# Stepwise Mutations in a Minibinder Against Holo-[acyl-carrier-protein] Synthase

The target is holo-[acyl-carrier-protein] synthase.

Target sequence: MPGPGKVSVGIDVVDLDRFEDLLKRHGERAKNRFFTPYERNYCEGWKGGEFACFAGKFAAKEAFLKALGTGLAYGIRWKDIEVRNDKRGTPYLELSGKASALLGGRKVAVSISHSKSTAVAVSMIFPSH

Starting minibinder sequence: MKLFVLIPKDVKIEPIELEIVEERKVGNLTILKVVVKMPGGPKLVFDVSKENGKLDVEVEFRQ

A model of the two together, with the target as the first chain:
């Protein structure tokens, strides 16, 4: 491809303790609002790391929305942004609904990292040719 | 808002790698230095601060 690509980047930061508190206070309804069955099954299988896993995925969804430039608007639902993991545990996004429509044919990348207190995610949307 | 960066055309989309290299909290302020690496591509260094839900991000391009 000729010349450099103009890439949209979004970053988000989630406090692990605050997110754990939010999920515990609001129970299953919050988990069902934010996360798909796949995401819940994946994170709930992590001994001792469930809430860090959820926080990372939530940060990834927020990072994607920032890169897209819309926020949670235009009919986008949290579950339209599914954060899946490959065999090595590497996250990737599967988009559906309005999120997929607004992304168009553009490619998207995501990465998640944690410290002891924070989940950070970055998402990049690459221009279509 | 969101950021735009210029990245060489041959950079692979996956995997990108994210590393928190510095973290500091002062009251309600969280300050992070975050490095993003792309296979065969540049390093991006992000200086991120968050206070009371407001996120500030500055980016520096490195080879």
């Amino acid at each position: 491809m000729p010349g450099p690509g103009k890439v949209s980047v979004g970053i988000d930061v989630v406090d692990l303790d605050r997110f754990e508190d939010l999920l515990k206070r609001h129970g299953e309804r919050a988990k069902n609002r934010f996360f798909t069955p796949y995401e819940r099954n994946y994170c709930e299988g992590w001994k001792g790391g469930e809430f860090a896993c959820f926080a990372g995925k939530f940060a990834a969804k927020e990072a994607f929305l920032k890169a897209l430039g819309t926020g949670l608007a235009y009919g986008i639902r949290w579950k339209d942004i599914e954060v899946r993991n490959d065999k090595r545990g590497t996250p990737y996004l599967e988009l559906s609904g309005k999120a997929s429509a607004l992304l168009g044919g553009r490619k998207v990348a995501v990465s998640i990292s944690h410290s002891k207190s924070t989940a950070v995610a970055v998402s990049m949307i690459f221009p279509s040719h | 808002m969101k950021l735009f960066v210029l990245i060489p055309k041959d950079v692979k989309i996956e995997p990108i790698e994210l590393e928190i290299v510095e973290e500091r909290k002062v009251g309600n302020l969280t300050i992070l230095k975050v490095v993003v690496k792309m296979p065969g591509g540049p390093k991006l260094v992000f200086d991120v601060s968050k206070e009371n839900g407001k996120l500030d991000v500055e980016v520096e391009f490195r080879q």

Every effect described here rests on how a structure prediction model rates the interface, so structures and outcomes alike are computed, not measured.

## First strand and the loop after it

Step 1 changes the starting design with Phe4 to Ile on the first strand, Ile7 to Met in the loop that follows, and Glu17 to Lys on the second strand. Together they are predicted to bind better, and all three carry forward in the new incumbent. Residue 4 rests on target Lys6 and Ser8 before and after. Met7 keeps the backbone hydrogen bonds with target Gly5 and the contact with Val7, and adds Met124. Residue 17 only grazes target Ser111 in either form. These modest changes do not show which mutation matters.

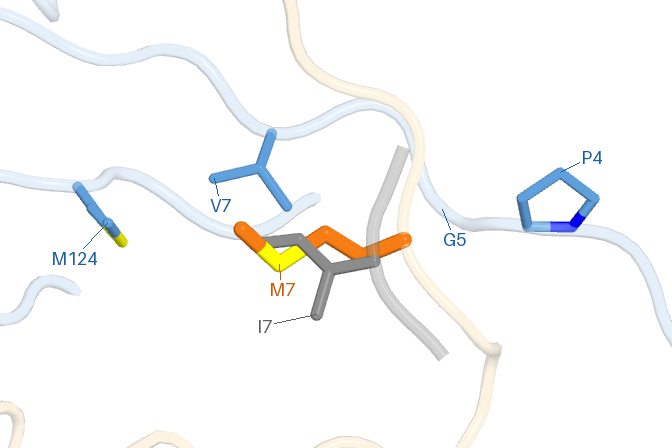
Ile7 to Met beside target Pro4, Gly5, Val7 and Met124, with the old side chain in gray, the new one in orange and the target's residues in blue. Each close-up shows one of several predicted models, with close polar atoms joined by dashes; a bond that most other predictions lack is treated as absent in the text.

## Second strand and its neighbors

Step 2 combines Glu14 to Lys in the loop before the second strand, Leu18 to Val on that strand, and Val48 to Leu on the fourth. The set is computed to be neutral, and the incumbent stays. Val18 keeps its backbone hydrogen bond to target Ser111 and its contacts with Ser113 and Val122, but gives up Val120 and Ala121 for Ile112. Leu48 settles on target Ile11, while Lys14 loses a slight touch on Val108 and Ala109. Perhaps the greasy contact lost at 18 is offset by that gained at 48.

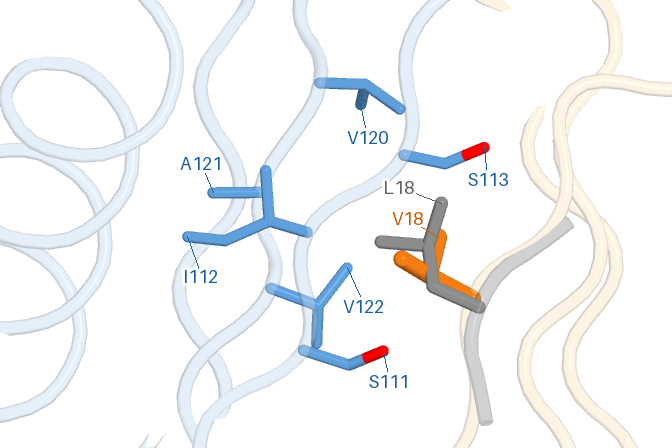
Leu18 to Val beside target Ser111, Ile112, Ser113, Val120, Ala121 and Val122.

Step 3 pairs Leu18 to Phe with Val34 to Phe, on the neighboring third strand. The pair is predicted to bind worse, and the incumbent is kept. Phe18 loses Leu18's backbone hydrogen bond to target Ser111, though binder Ile16 now makes one there. Phe34 gains firm contact with target Ile11, Val120 and Val122, yet binder Val36 lets go of Val122 and Met124. A likely reason is size: two bulky rings may push neighboring side chains off the target.

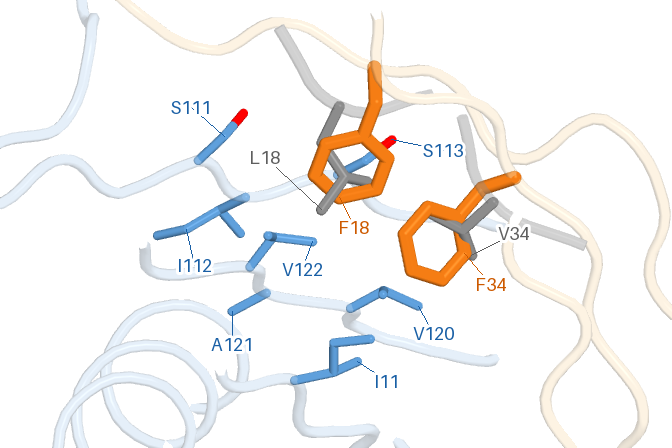
Leu18 to Phe and Val34 to Phe beside target Ile11, Ser111, Ile112, Ser113, Val120, Ala121 and Val122.

## From the first strand to position 23

In step 4, Ile4 to Trp and Val5 to Trp sit side by side on the first strand, and Glu23 to Thr lies on the second. This combination is computed to be unfavorable, so the incumbent stands. Trp4 holds target Lys6 but loses Ser8. Trp5 keeps its backbone pairing with Val7 and touches Val7, Val9 and Met124. Glu23 had hydrogen bonds to target Ser115, Ser117 and Thr118; Thr23 merely rests against Ser115. The lost hydrogen bonds may contribute, but the tryptophans cannot be ruled out.

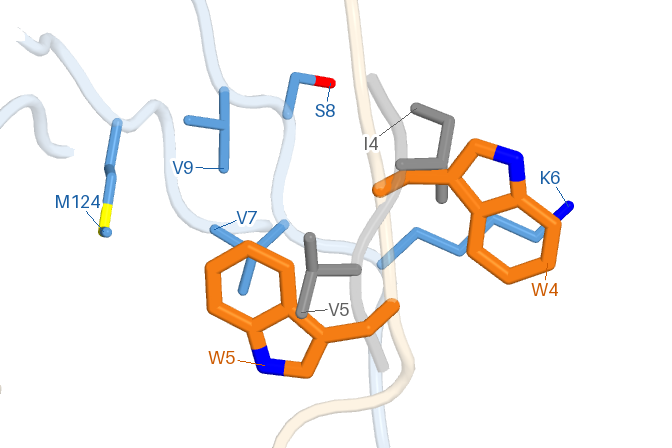
Val5 to Trp and Ile4 to Trp beside target Lys6, Val7, Ser8, Val9 and Met124.

Step 5 brings Ile16 to Ala just before the second strand, Leu18 to Tyr on it, and Leu55 to Asn on the fifth. Predicted binding is far worse, and the incumbent remains. In the incumbent, Ile16 covers target Ala109, Val110, Ser111 and Met124, Leu18 reaches from Ser111 to Val122, and Leu55 sits on Ile11 and Val13. The model no longer places the variant reliably, so its new contacts cannot be read. One inference is that the set removes too much greasy surface, through a smaller residue at 16 and more polar ones at 18 and 55.

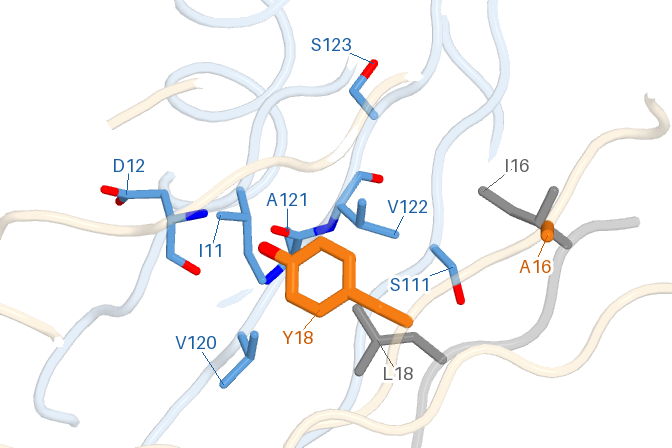
Leu18 to Tyr and Ile16 to Ala, the variant laid onto the earlier design's pose, beside target Ile11, Asp12, Ser111, Val120, Ala121, Val122 and Ser123.

Step 6 joins Lys17 to Ser and Glu23 to His on the second strand with Leu44 to Phe on the fourth. It is predicted to bind worse, leaving the incumbent in place. His23 keeps a hydrogen bond to target Thr118 and touches Ser115, but no longer bonds to Ser115 or Ser117. Phe44 gains Met124 just as binder Ile16 loses it. Residue 17 still only brushes Ser111. The thinner hydrogen bonding at 23 is a plausible cause, though not an isolated one.

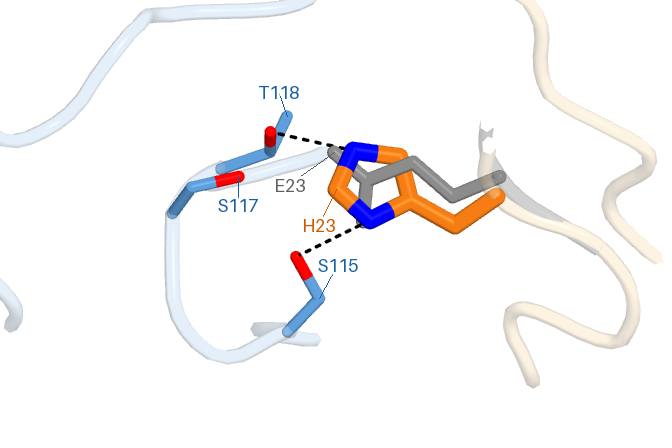
Glu23 to His beside target Ser115, Ser117 and Thr118.

Step 7 applies Ile4 to Thr, Ile20 to His on the second strand, and Leu44 to Val. The trio is computed to be strongly unfavorable, and the incumbent holds. Ile20 had rested on target Ser113, His114, Ser115 and Val120; His20 makes no lasting contact. Thr4 keeps Lys6 but drops Ser8, and Val44 loses a faint touch on Met124. Histidine's greater polarity may suit the spot near Val120 poorly.

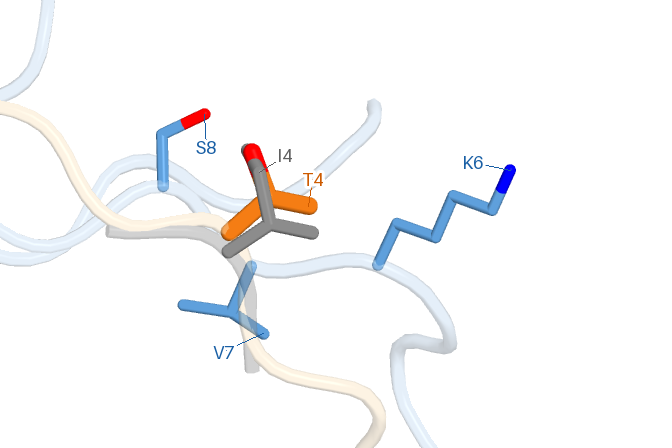
Ile4 to Thr beside target Lys6, Val7 and Ser8.

## Position 7 and the first strand again

Step 8 makes Met7 to Ile, restoring the starting residue, together with Arg24 to Lys on the second strand. The pair is predicted to bind better, and both mutations enter the new incumbent. Ile7 keeps the backbone hydrogen bonds with target Gly5 and the contact with Val7 but releases Met124, while residue 24 touches nothing on the target in either form. Small gains appear elsewhere, including binder Glu14 against target Phe126, but the contacts do not clearly explain the improvement.

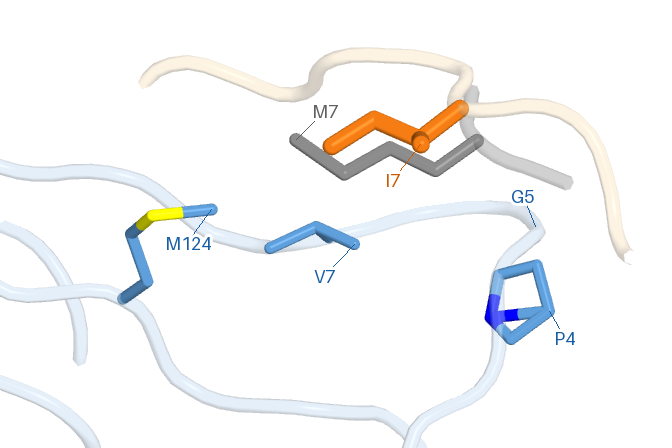
Met7 to Ile beside target Pro4, Gly5, Val7 and Met124.

Step 9 combines Val5 to Ser, Leu18 to Val and Leu55 to Phe. It is predicted to bind far worse, and the incumbent is unchanged. Ser5 loses both the backbone hydrogen bonds with target Val7 and the contact with Val9, and binder Leu3 loses its own backbone bonds with Val9. Val18 makes the same contacts as in step 2, and Phe55 still covers Ile11 and Val13. Replacing greasy valine with small, polar serine may loosen the first strand, although the three changes come together.

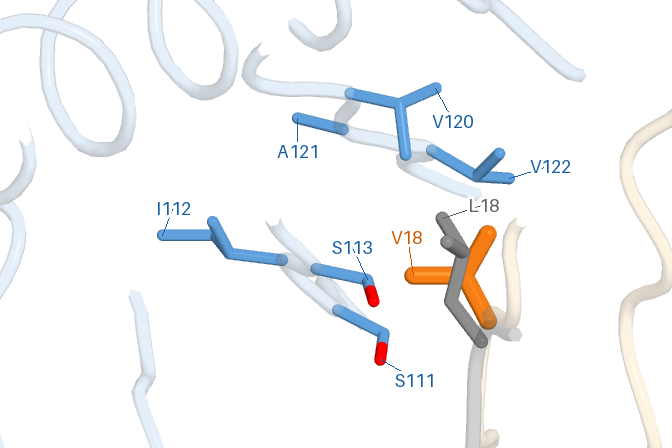
Leu18 to Val beside target Ser111, Ile112, Ser113, Val120, Ala121 and Val122.

Step 10 places Leu6 to Met on the first strand and Phe46 to Trp on the fourth. The result is computed to be strongly unfavorable, so the incumbent stays. Met6 adds target Pro4 and Gly5 to the existing contact with Lys6, and Trp46 touches the same Val9, Ile11 and Val122 as Phe46. A few contacts vanish elsewhere, such as binder Val34 on Val120, but they do not account for so large a drop.

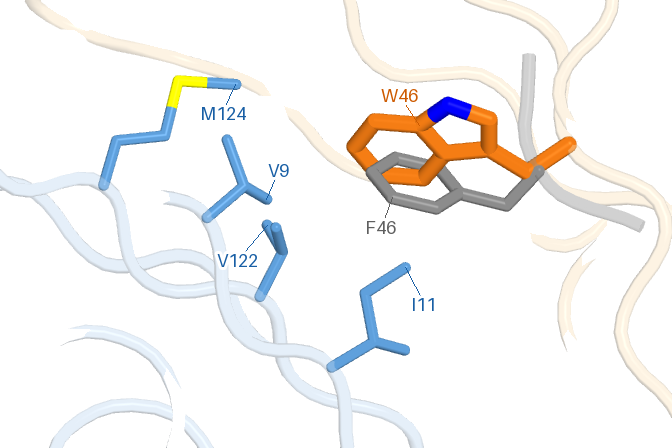
Phe46 to Trp beside target Val9, Ile11, Val122 and Met124.

## Positions 14 to 25

Step 11 sets Ile16 to Lys alongside Glu23 to Thr. Binding is predicted to be far worse, and the incumbent persists. Ile16 had covered target Val110, Ser111 and Met124; Lys16 instead grazes Asp86, Thr90 and Tyr92, a different part of the target. Thr23 loses all three of Glu23's hydrogen bonds. A charged lysine probably fits poorly where a greasy isoleucine had been, but the loss at 23 may also count.

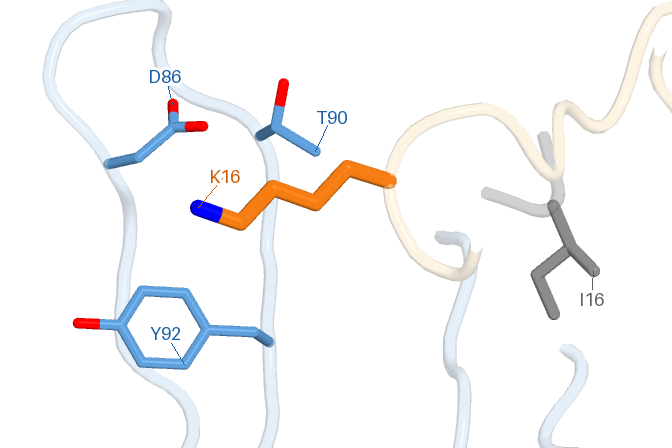
Ile16 to Lys, the old binder laid onto the new pose, beside target Asp86, Thr90 and Tyr92.

Step 12 makes Glu14 to Tyr and Leu55 to Ile. The two are computed to be unfavorable together, and the incumbent is retained. Tyr14 keeps target Ala109 but gives up Phe126. Ile55 holds Val13 while exchanging Ile11 for Asp12, a less greasy neighbor, which may be part of the cost. Binder Val34 and Leu44 also lose contacts, with Val120 and Met124 respectively.

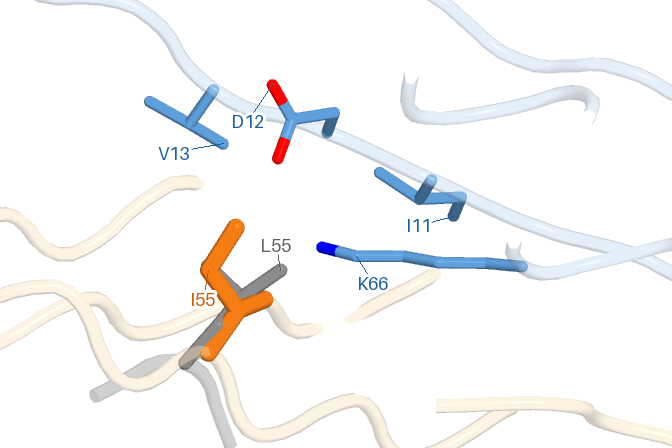
Leu55 to Ile beside target Ile11, Asp12, Val13 and Lys66.

Step 13 changes three second-strand residues: Glu19 to Ala, Ile20 to Leu and Glu23 to Leu. The variant is predicted to bind far worse, so the incumbent continues. Leu20 keeps all four of Ile20's target contacts, and Ala19 loses only a faint touch on Ser113. Leu23 touches nothing, whereas Glu23 bonded to Ser115, Ser117 and Thr118. The likeliest factor is that leucine's side chain cannot form hydrogen bonds.

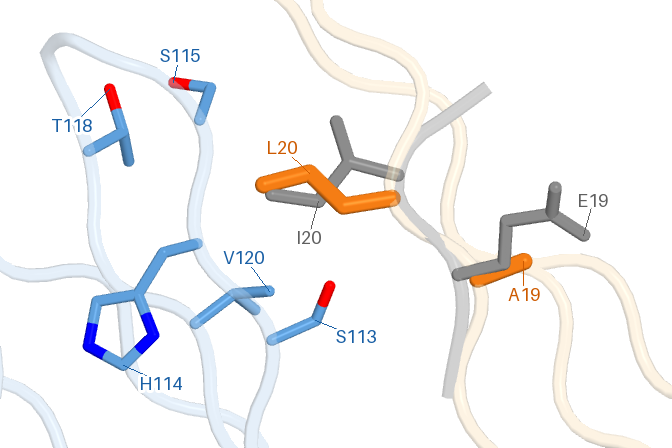
Ile20 to Leu and Glu19 to Ala beside target Ser113, His114, Ser115, Thr118 and Val120.

Step 14 unites Val5 to Tyr, Ile16 to Trp and Lys25 to Leu, the last on the second strand. It is computed to be strongly unfavorable, and the incumbent remains. Tyr5 keeps its backbone pairing with target Val7 but loses Val9. Trp16 gains contacts, now touching Ala109, Val110, Ser111, Val122 and Met124. Leu25 gives up the salt bridge with Asp15 and only skims Ser117. That lost charge pairing may weigh heavily, but no single mutation is isolated.

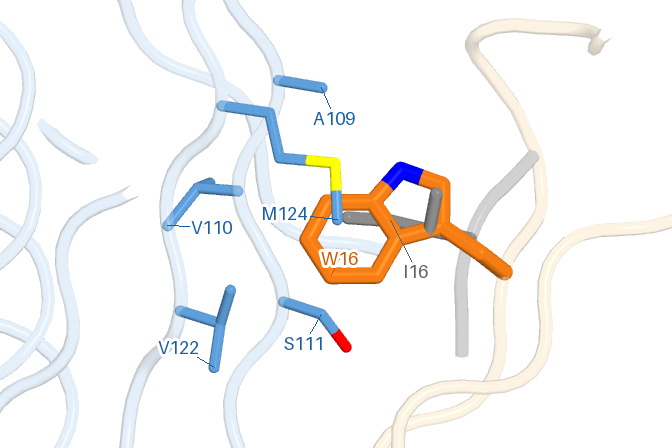
Ile16 to Trp beside target Ala109, Val110, Ser111, Val122 and Met124.

## Around target Met124 and Phe126

Step 15 takes Glu14 to Asn, Glu22 to Lys on the second strand, and Asp56 to Glu on the fifth. This set is predicted to bind worse, and the incumbent stands. Asn14 loses contact with target Ala109 and Phe126, while residues 22 and 56 touch nothing before or after. Binder Leu3, Val34 and Leu44 each lose a greasy contact, and Met38 gains Met124. The contacts leave the main cause open.

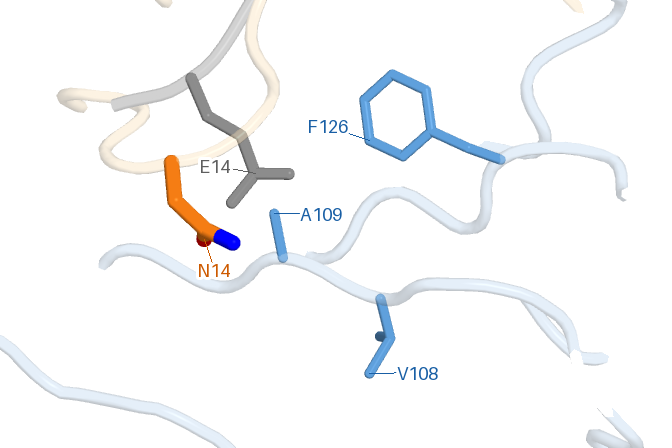
Glu14 to Asn beside target Val108, Ala109 and Phe126.

Step 16 introduces Glu14 to Gly, Met38 to Phe on the third strand, and Gly40 to Asp in the loop after it. The trio is computed to be favorable, and all three mutations join the new incumbent. Gly14 abandons target Ala109 and Phe126, much as Asn14 does, so losing that contact need not be harmful. Phe38 now covers Met124 and Phe126, where Met38 had no steady contact. Asp40 stays clear of the target. The new aromatic contact is a plausible source of the gain, though not a proven one.

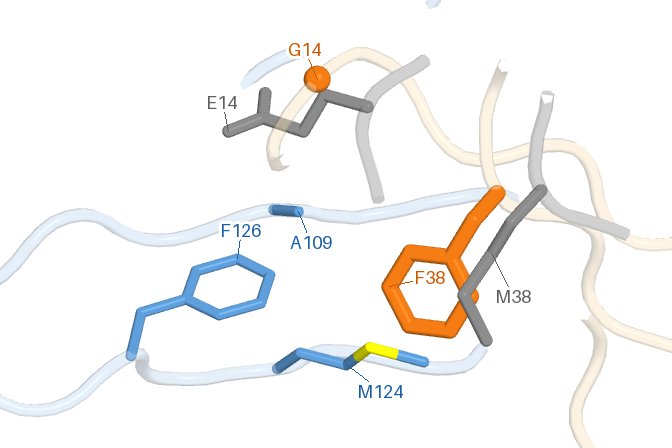
Glu14 to Gly and Met38 to Phe beside target Ala109, Met124 and Phe126.

Step 17 alters Met1 to Gln and Lys2 to Arg at the start of the chain, and Ile13 to Val in the first loop. The outcome is predicted to be essentially unchanged, and the incumbent stays. Gln1 grazes target Val9 and Lys66 as Met1 did. Arg2 trades contact with Ser8 and Ala67 for a hydrogen bond to Ser8 and contact with Gly69. Val13 keeps Pro4 and Phe126. The neutral result may reflect mild swaps at 2 and 13, where charge and greasiness are preserved.

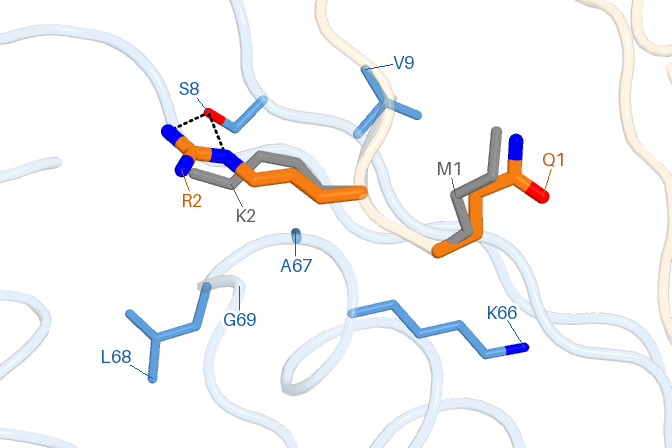
Lys2 to Arg and Met1 to Gln beside target Ser8, Val9, Lys66, Ala67, Leu68 and Gly69.

## The best design

The incumbent from step 16 is the best overall, with predicted binding far better than the start. It carries Ile4, Gly14, Lys17, Lys24, Phe38 and Asp40; position 7 is back to its original Ile.

Final minibinder sequence: MKLIVLIPKDVKIGPIKLEIVEEKKVGNLTILKVVVKFPDGPKLVFDVSKENGKLDVEVEFRQ

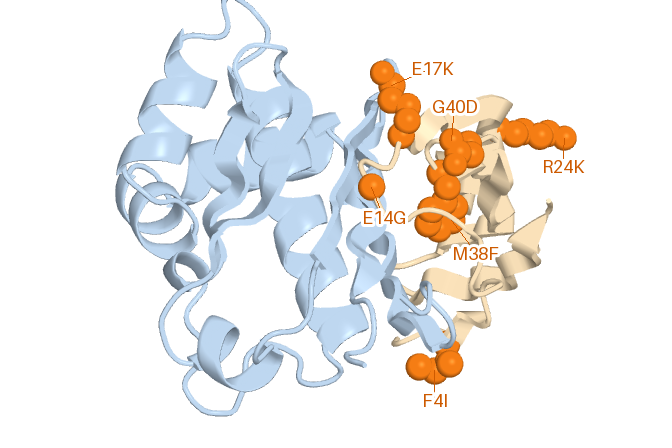
The whole final complex, with the target in pale blue, the binder in pale orange and the side chains that differ from the start as orange spheres.

## What this target wants from a binder

The predictions favor a first strand that pairs through its backbone with target Val7 and Val9. Val5 suits this strand: the sets containing Trp, Ser or Tyr there all score worse. At position 4, Ile belongs to a favorable set, while Trp and Thr appear in unfavorable ones.

The center favors greasy side chains of moderate size. Ile16 serves target Val110, Ser111 and Met124, and sets with Ala, Lys or Trp in its place all do far worse. Leu18 is the safest choice at its position; Val is neutral in one set and part of a far worse one in another. Ile20, Phe46 and Leu55 also look best left alone, though every test of them includes other mutations. Near target Met124 and Phe126, an aromatic Phe38 looks promising.

At the polar end, Glu23 is favored for its hydrogen bonds to target Ser115, Ser117 and Thr118; Thr, His and Leu all appear in losing sets. Lys25 offers a charge partner for target Asp15, and its one replacement, Leu, comes in a far worse set.

Position 14 needs no target contact, but its best residue is unsettled, since Gly arrives with Phe38. What the predictions advise against is polar or charged residues in the greasy center, oversized rings on the first two strands, and the loss of hydrogen bonding at position 23. Because mutations were nearly always tested in groups, single changes would be the clearest way to check each of these preferences.